# Side-chain replacements in a nanobody against a bacterial ABM domain-containing protein

The target was a bacterial ABM domain-containing protein.

Target sequence: MSSPVIVIAQLEAKPEFAPQFRAALDPLIAATLQEAGCLRYQLHQDLDNPHGWMLYEVWESDAALTAHQGQPHFTKFVTTAEPWFAGSTIRRYQPLDA

Starting nanobody, numbered sequentially along the chain: QVQLVESGGGLVQAGGSLRLSCAASGRTSGISVMGWFRRAPGKEREFVATITWDSGRTFYTDSVKGRFTISRDHAKNTVSLQMNSLRPEDTAVYYCAALDRTSGETNSIELFYWGQGTRVTVSA

A model of the two together, with the target as the first chain:
Amino acid sequence: MSSPVIVIAQLEAKPEFAPQFRAALDPLIAATLQEAGCLRYQLHQDLDNPHGWMLYEVWESDAALTAHQGQPHFTKFVTTAEPWFAGSTIRRYQPLDA
Amino acid sequence: QVQLVESGGGLVQAGGSLRLSCAASGRTSGISVMGWFRRAPGKEREFVATITWDSGRTFYTDSVKGRFTISRDHAKNTVSLQMNSLRPEDTAVYYCAALDRTSGETNSIELFYWGQGTRVTVSA
Repeated sequence: MSSPVIVIAQLEAKPEFAPQFRAALDPLIAATLQEAGCLRYQLHQDLDNPHGWMLYEVWESDAALTAHQGQPHFTKFVTTAEPWFAGSTIRRYQPLDA
Repeated sequence: QVQLVESGGGLVQAGGSLRLSCAASGRTSGISVMGWFRRAPGKEREFVATITWDSGRTFYTDSVKGRFTISRDHAKNTVSLQMNSLRPEDTAVYYCAALDRTSGETNSIELFYWGQGTRVTVSA
């Protein structure tokens, strides 16, 4: 009944914290992939910005995405990494099919 | 913008109980998760508990499982934390937090809104 949700999360670290930021993504990704509602969670390097990354995410439903945002591994990442962020843009999409 | 106001902190002896409350006001329609974090002196803010606003799913840090219970009240836009069997290591400033799910083009690093905190002191 519920539709999948696609998330594009563009993340940028301050240059001086990029190594710590990149390292903190590993435990976030590992734990997120164990969530029942996570269908895909894939990190990409920005080819034009060495301190930028993109997470391509597929969640089975909006409820699954919301549950992810309540998880300890999500909140731990956000609070730990908060001083390291230069910026972020996070957008949610509905798949379109023919 | 969302404003969060905590209450219920105080001094309690080990083994005692406290109930924290947090009221959300302002543009609250986008809130998807609310929760509690804490900061002990000299330490980083740590996760304590969260609850998903619509479904009521709860998550706890291991050290508080079985002792703390998070709940929400949709009518009052409040989240509460019942803290039982308190220990001296629970001493901290407790912060209410809310995640506002934004669907616009807003570029922001503010993933959580934070209250100003309420102090909990647990004496031996």

All structures and binding effects here are computed predictions, not experimental findings.

## 1. T102I

With T102I, predicted binding went up. The threonine, in the nanobody's CDR3, had no stable contact with the target. Isoleucine lay against target Q69 and I90, and its backbone hydrogen-bonded to target R92. Binder L99 also reached target F74. A larger, nonpolar side chain probably helped anchor the loop between the target's helix and strand. This variant became the baseline.

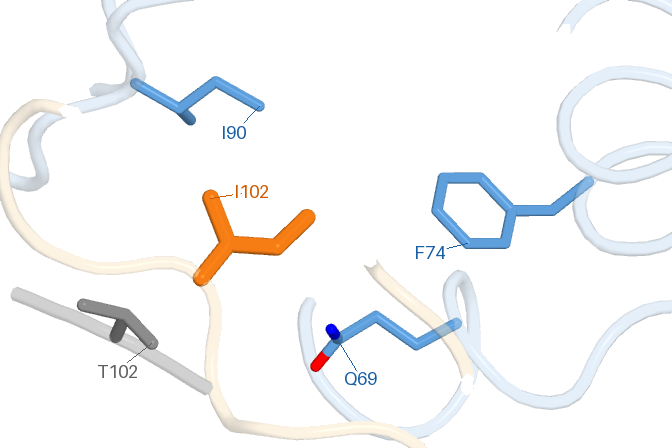
T102I near target Q69, F74 and I90, with the old binder overlaid on the new pose, the old side chain gray, the new one orange and target residues blue. Dashes in these pictures mark polar contacts in a single prediction; the description keeps to bonds found in a majority of the models.

## 2. E105M

The E105M variant was predicted to perform on par with the baseline. This CDR3 glutamate only grazed target strand residues T89 and R91, whereas methionine packed against both. Binder S108 and F112 added contacts, but binder R101 lost its salt bridge to target D62. The gains and the loss may have cancelled, and E105 stayed.

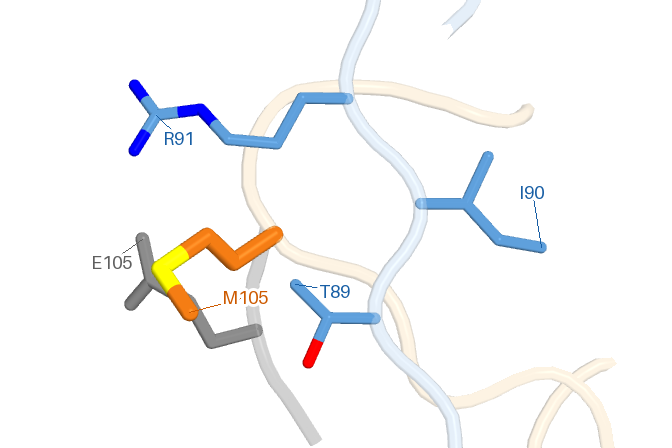
E105M beside target T89, I90 and R91.

## 3. V33A

Compared with the baseline, V33A was judged far worse in predicted binding. The CDR1 valine had rested on Q69 and G70 in a target helix, and the alanine variant could not be placed reliably. Glycine leaves a helix's backbone exposed, and valine's two methyl groups plausibly covered that shallow spot in a way alanine could not.

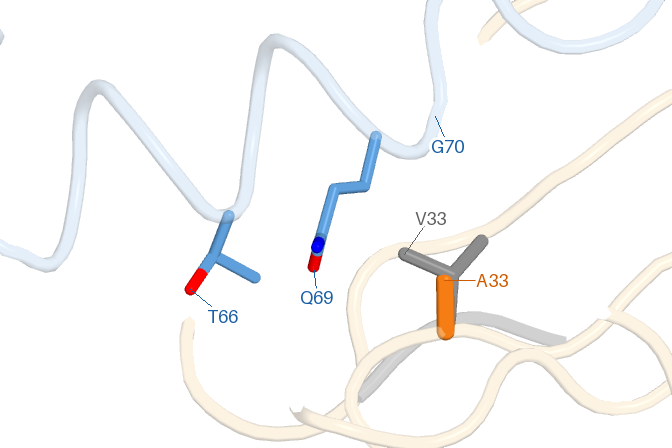
V33A with target T66, Q69 and G70.

## 4. F59I

The F59I replacement hurt predicted binding badly. In CDR2, phenylalanine had spanned target A67, G70 and Q71. Isoleucine gave no dependable pose, so there were no new contacts to explain the loss. Its branched, wholly nonpolar side chain may have suited this partly polar surface poorly.

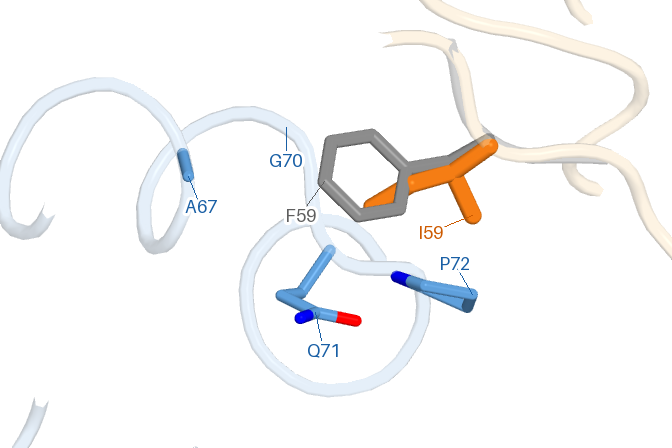
F59I overlaid on the earlier pose, near target A67, G70, Q71 and P72.

## 5. R101Y

In the modelled complex, R101Y bound less favorably than the baseline. The CDR3 arginine had formed a salt bridge with target D62, although it also lay near the like-charged target R92. Tyrosine instead leaned on target Q69 and I90, while binder I102 lost its packing against I90 and its backbone hydrogen bond to R92. The ring seemingly competed with its neighbor for one patch, and a new contact between binder F37 and target T79 did not compensate.

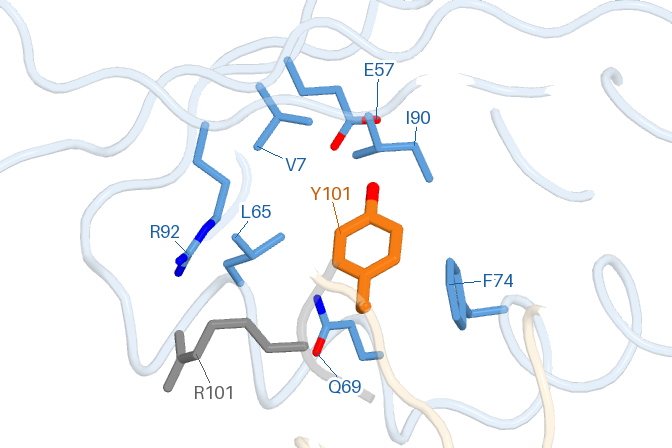
R101Y among target residues including L65, Q69, I90 and R92.

## 6. V33I

Introducing V33I was predicted to lower binding. Isoleucine kept valine's contacts with target Q69 and G70 and added target T66, but binder L99 came away from target F74. The extra carbon may have disturbed the surrounding fit, even while touching more of the target.

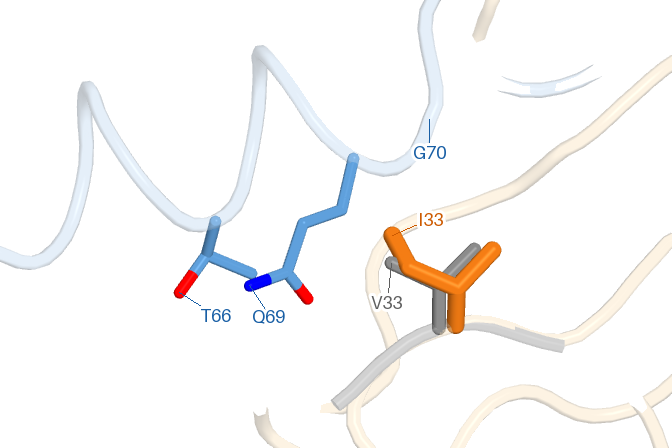
V33I against target T66, Q69 and G70.

## 7. G104R

With G104R, computed binding went down. The CDR3 glycine had brushed target I90 and R91, and arginine found no lasting partner, though binder F37 gained contact with target T79. The contacts left the cause unclear. The loop may have needed glycine's flexibility, or a positive charge may have been unwelcome near target R91 and R92.

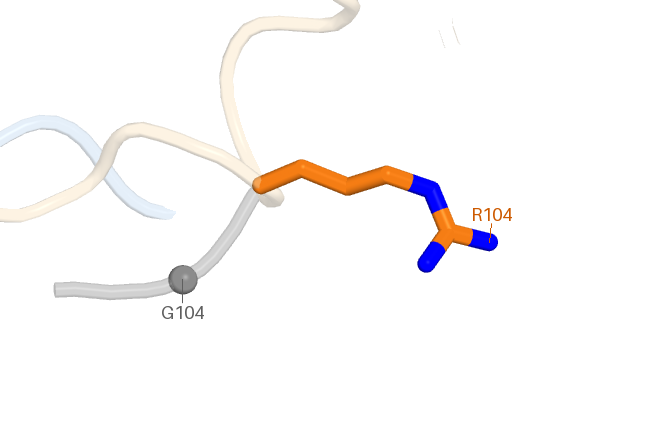
G104R with the old binder overlaid on the new pose and no target residue near enough to draw.

## 8. V33L

The V33L variant was predicted to perform far worse than the baseline. Leucine held on to target Q69 but lost G70. Binder L99 also left target F74, and the salt bridge from binder R101 to target D62 disappeared. Leucine branches one carbon farther from the backbone than valine, which likely put its bulk where it could not sit snugly on the helix.

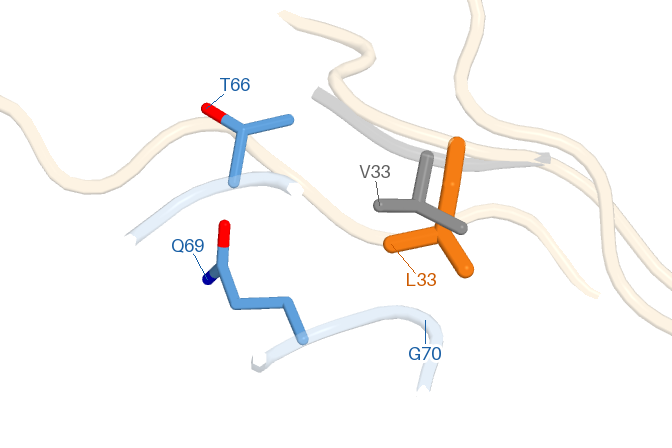
V33L alongside target T66, Q69 and G70.

## 9. T52H

Set against the baseline, T52H had much worse predicted binding. The CDR2 threonine had touched target T66, whereas histidine met target G70 and the nanobody shifted. New contacts formed, including a salt bridge from binder R45 to target E82. However, binder V33, F37 and F47 lost their respective contacts with target G70, T75 and P72. The ring was probably too bulky for the original arrangement.

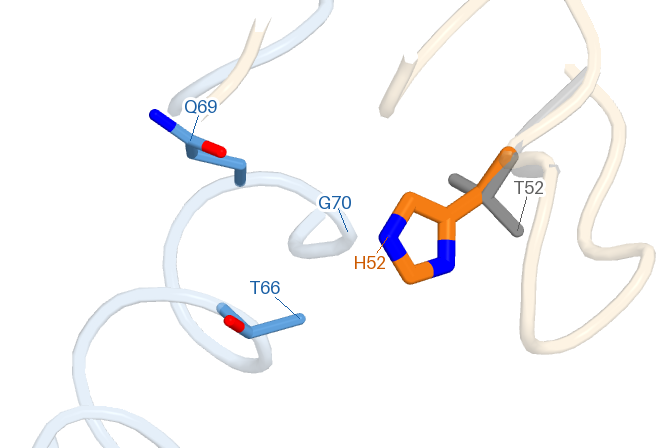
T52H near target T66, Q69 and G70, with the old binder overlaid on the new pose.

## 10. V33G

The V33G replacement severely hurt modelled binding. It removed the side chain that had covered target Q69 and G70, and no trustworthy pose emerged. Together with the alanine result, this suggested that the position needed some bulk to seat CDR1.

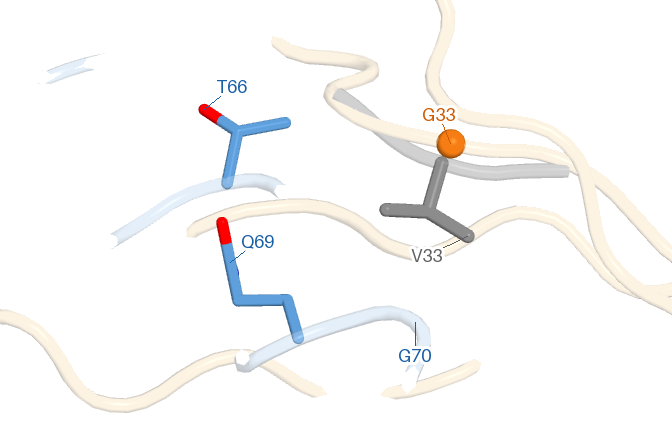
V33G superposed on the earlier pose, with target T66, Q69 and G70.

## 11. L99I

In the modelled complex, L99I bound more favorably than the baseline. The CDR3 leucine had contacted target Q69 and F74, and isoleucine kept only Q69. The gains appeared farther along the loop: binder I102 reached target L65, binder T106 made a backbone-to-backbone hydrogen bond with target I90, and binder N107 hydrogen-bonded to target S88. Branching next to the backbone restricts a residue's conformations, which may have helped align CDR3 with the target strand. L99I joined T102I in the baseline.

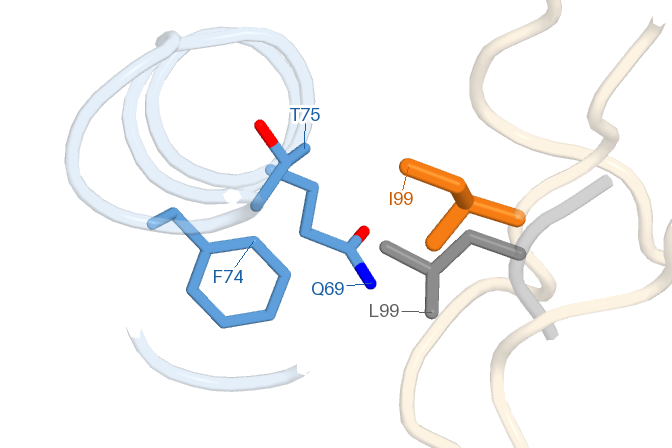
L99I with target Q69, F74 and T75.

## 12. V33K

Introducing V33K was predicted to lower binding sharply. Where valine had fitted against target Q69 and G70, lysine left the complex without a reliable arrangement. A long, charged side chain would presumably be costly to bury against these uncharged residues.

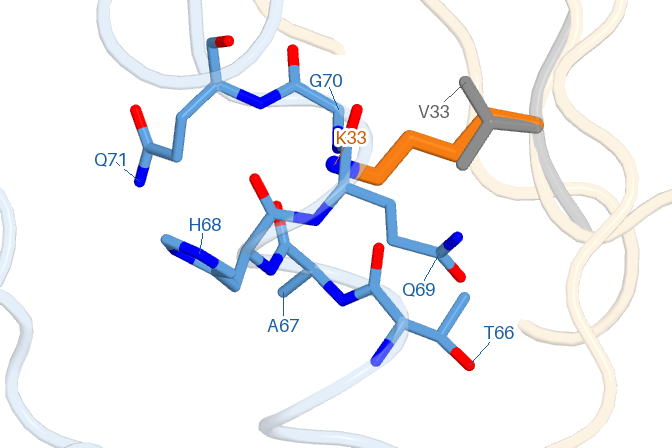
V33K overlaid on the earlier pose, beside target T66 through Q71.

## 13. S32G

With S32G, predicted binding rose. The CDR1 serine had hydrogen-bonded to target Q69, while glycine only skimmed target T66. Elsewhere, binder V33 gained packing with target T66, binder T52 with target A67, and binder E105 with target R91. A smaller, more flexible residue may have let the loops settle closer, outweighing the lost hydrogen bond. S32G was carried into the baseline.

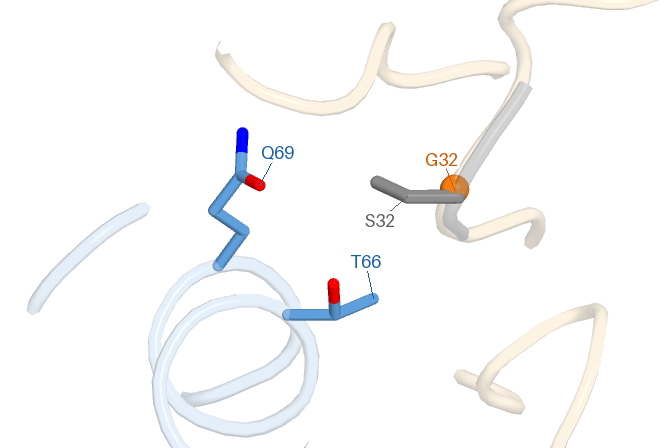
S32G next to target T66 and Q69.

## 14. F59T

The F59T variant was predicted to perform about as well as the baseline. Threonine gave up the ring's packing on target A67, G70 and Q71 but hydrogen-bonded to Q71. That bond, which an isoleucine side chain cannot make, may explain why these two branched residues fared so differently. F59 was retained.

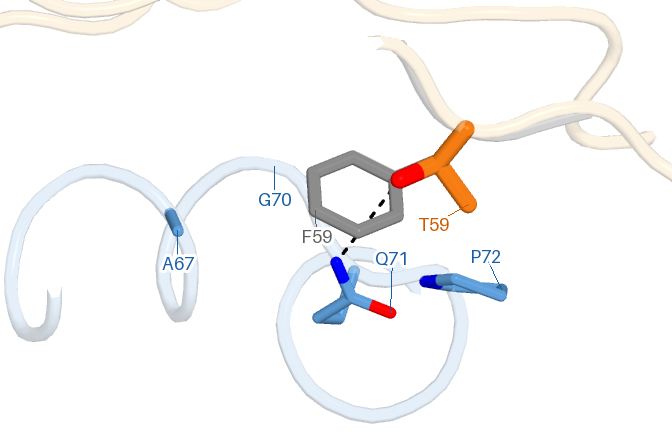
F59T with target A67, G70, Q71 and P72.

## 15. T50Y

Relative to the baseline, T50Y was judged far worse in computed binding. This CDR2 threonine had both nestled against target G70 and hydrogen-bonded to its backbone. The tyrosine variant could not be positioned with confidence. Although tyrosine also carries a hydroxyl, its ring probably left no room for such a close approach.

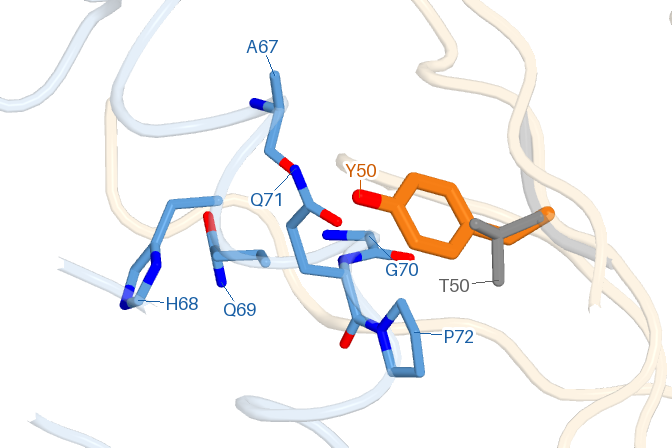
T50Y superposed on the earlier pose, near target A67 through P72.

## 16. S103Y

The S103Y replacement hurt predicted binding. The CDR3 serine had made only marginal contact with target R92, while tyrosine packed against target L65 and R92, and the loop gained backbone hydrogen bonds to target S88 and I90. In exchange, binder V33 lost target T66, and binder I99 and D100 both lost their hold on target Q69. The ring apparently favored the strand at the expense of the helix, and S103 stayed.

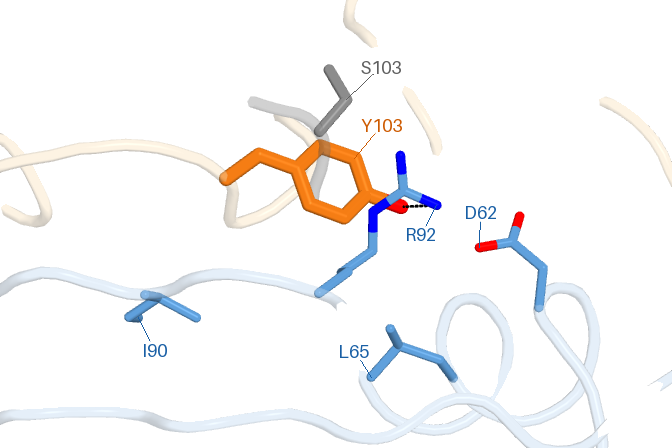
S103Y among target D62, L65, I90 and R92.

## The best design and what the target wants

The best design combined S32G, L99I and T102I. Its predicted binding was far better than that of the starting nanobody, and its interface was modelled with confidence.

Final sequence: QVQLVESGGGLVQAGGSLRLSCAASGRTSGIGVMGWFRRAPGKEREFVATITWDSGRTFYTDSVKGRFTISRDHAKNTVSLQMNSLRPEDTAVYYCAAIDRISGETNSIELFYWGQGTRVTVSA

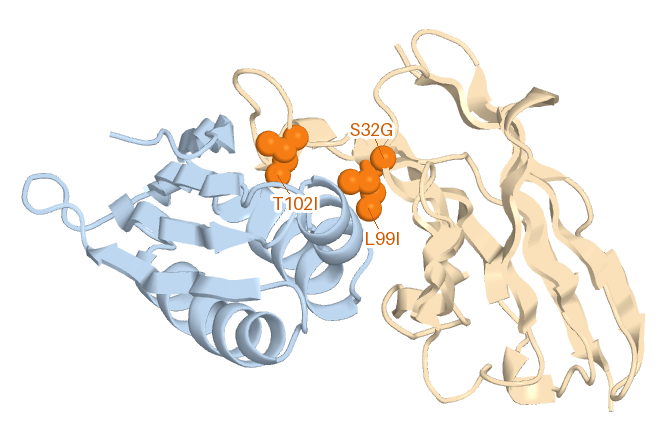
The whole final complex, with the target pale blue, the binder pale orange and the S32G, L99I and T102I replacements as orange spheres.

Against the target helix from T66 to G70, the predictions favored compact binder residues: glycine at 32, valine at 33 and threonine at 50 and 52. Valine beat every smaller, larger or charged replacement tried. Binder position 59 accepted either phenylalanine's packing or threonine's hydrogen bond, but not isoleucine.

In CDR3, they favored isoleucine at 99 and 102, the latter bridging the target's helix and strand. Binder T106, N107 and S108 supplied hydrogen bonds along that strand. The binder's hydrophobic F37, F47, I109, F112 and W114 covered the target surface from P72 to F85, though neither group was tested by replacement.

The predictions argued against bulky rings at binder positions 50, 52, 101 and 103, and against arginine in place of G104. They generally favored replacements that helped neighboring residues fit over those that gained contacts at a neighbor's expense.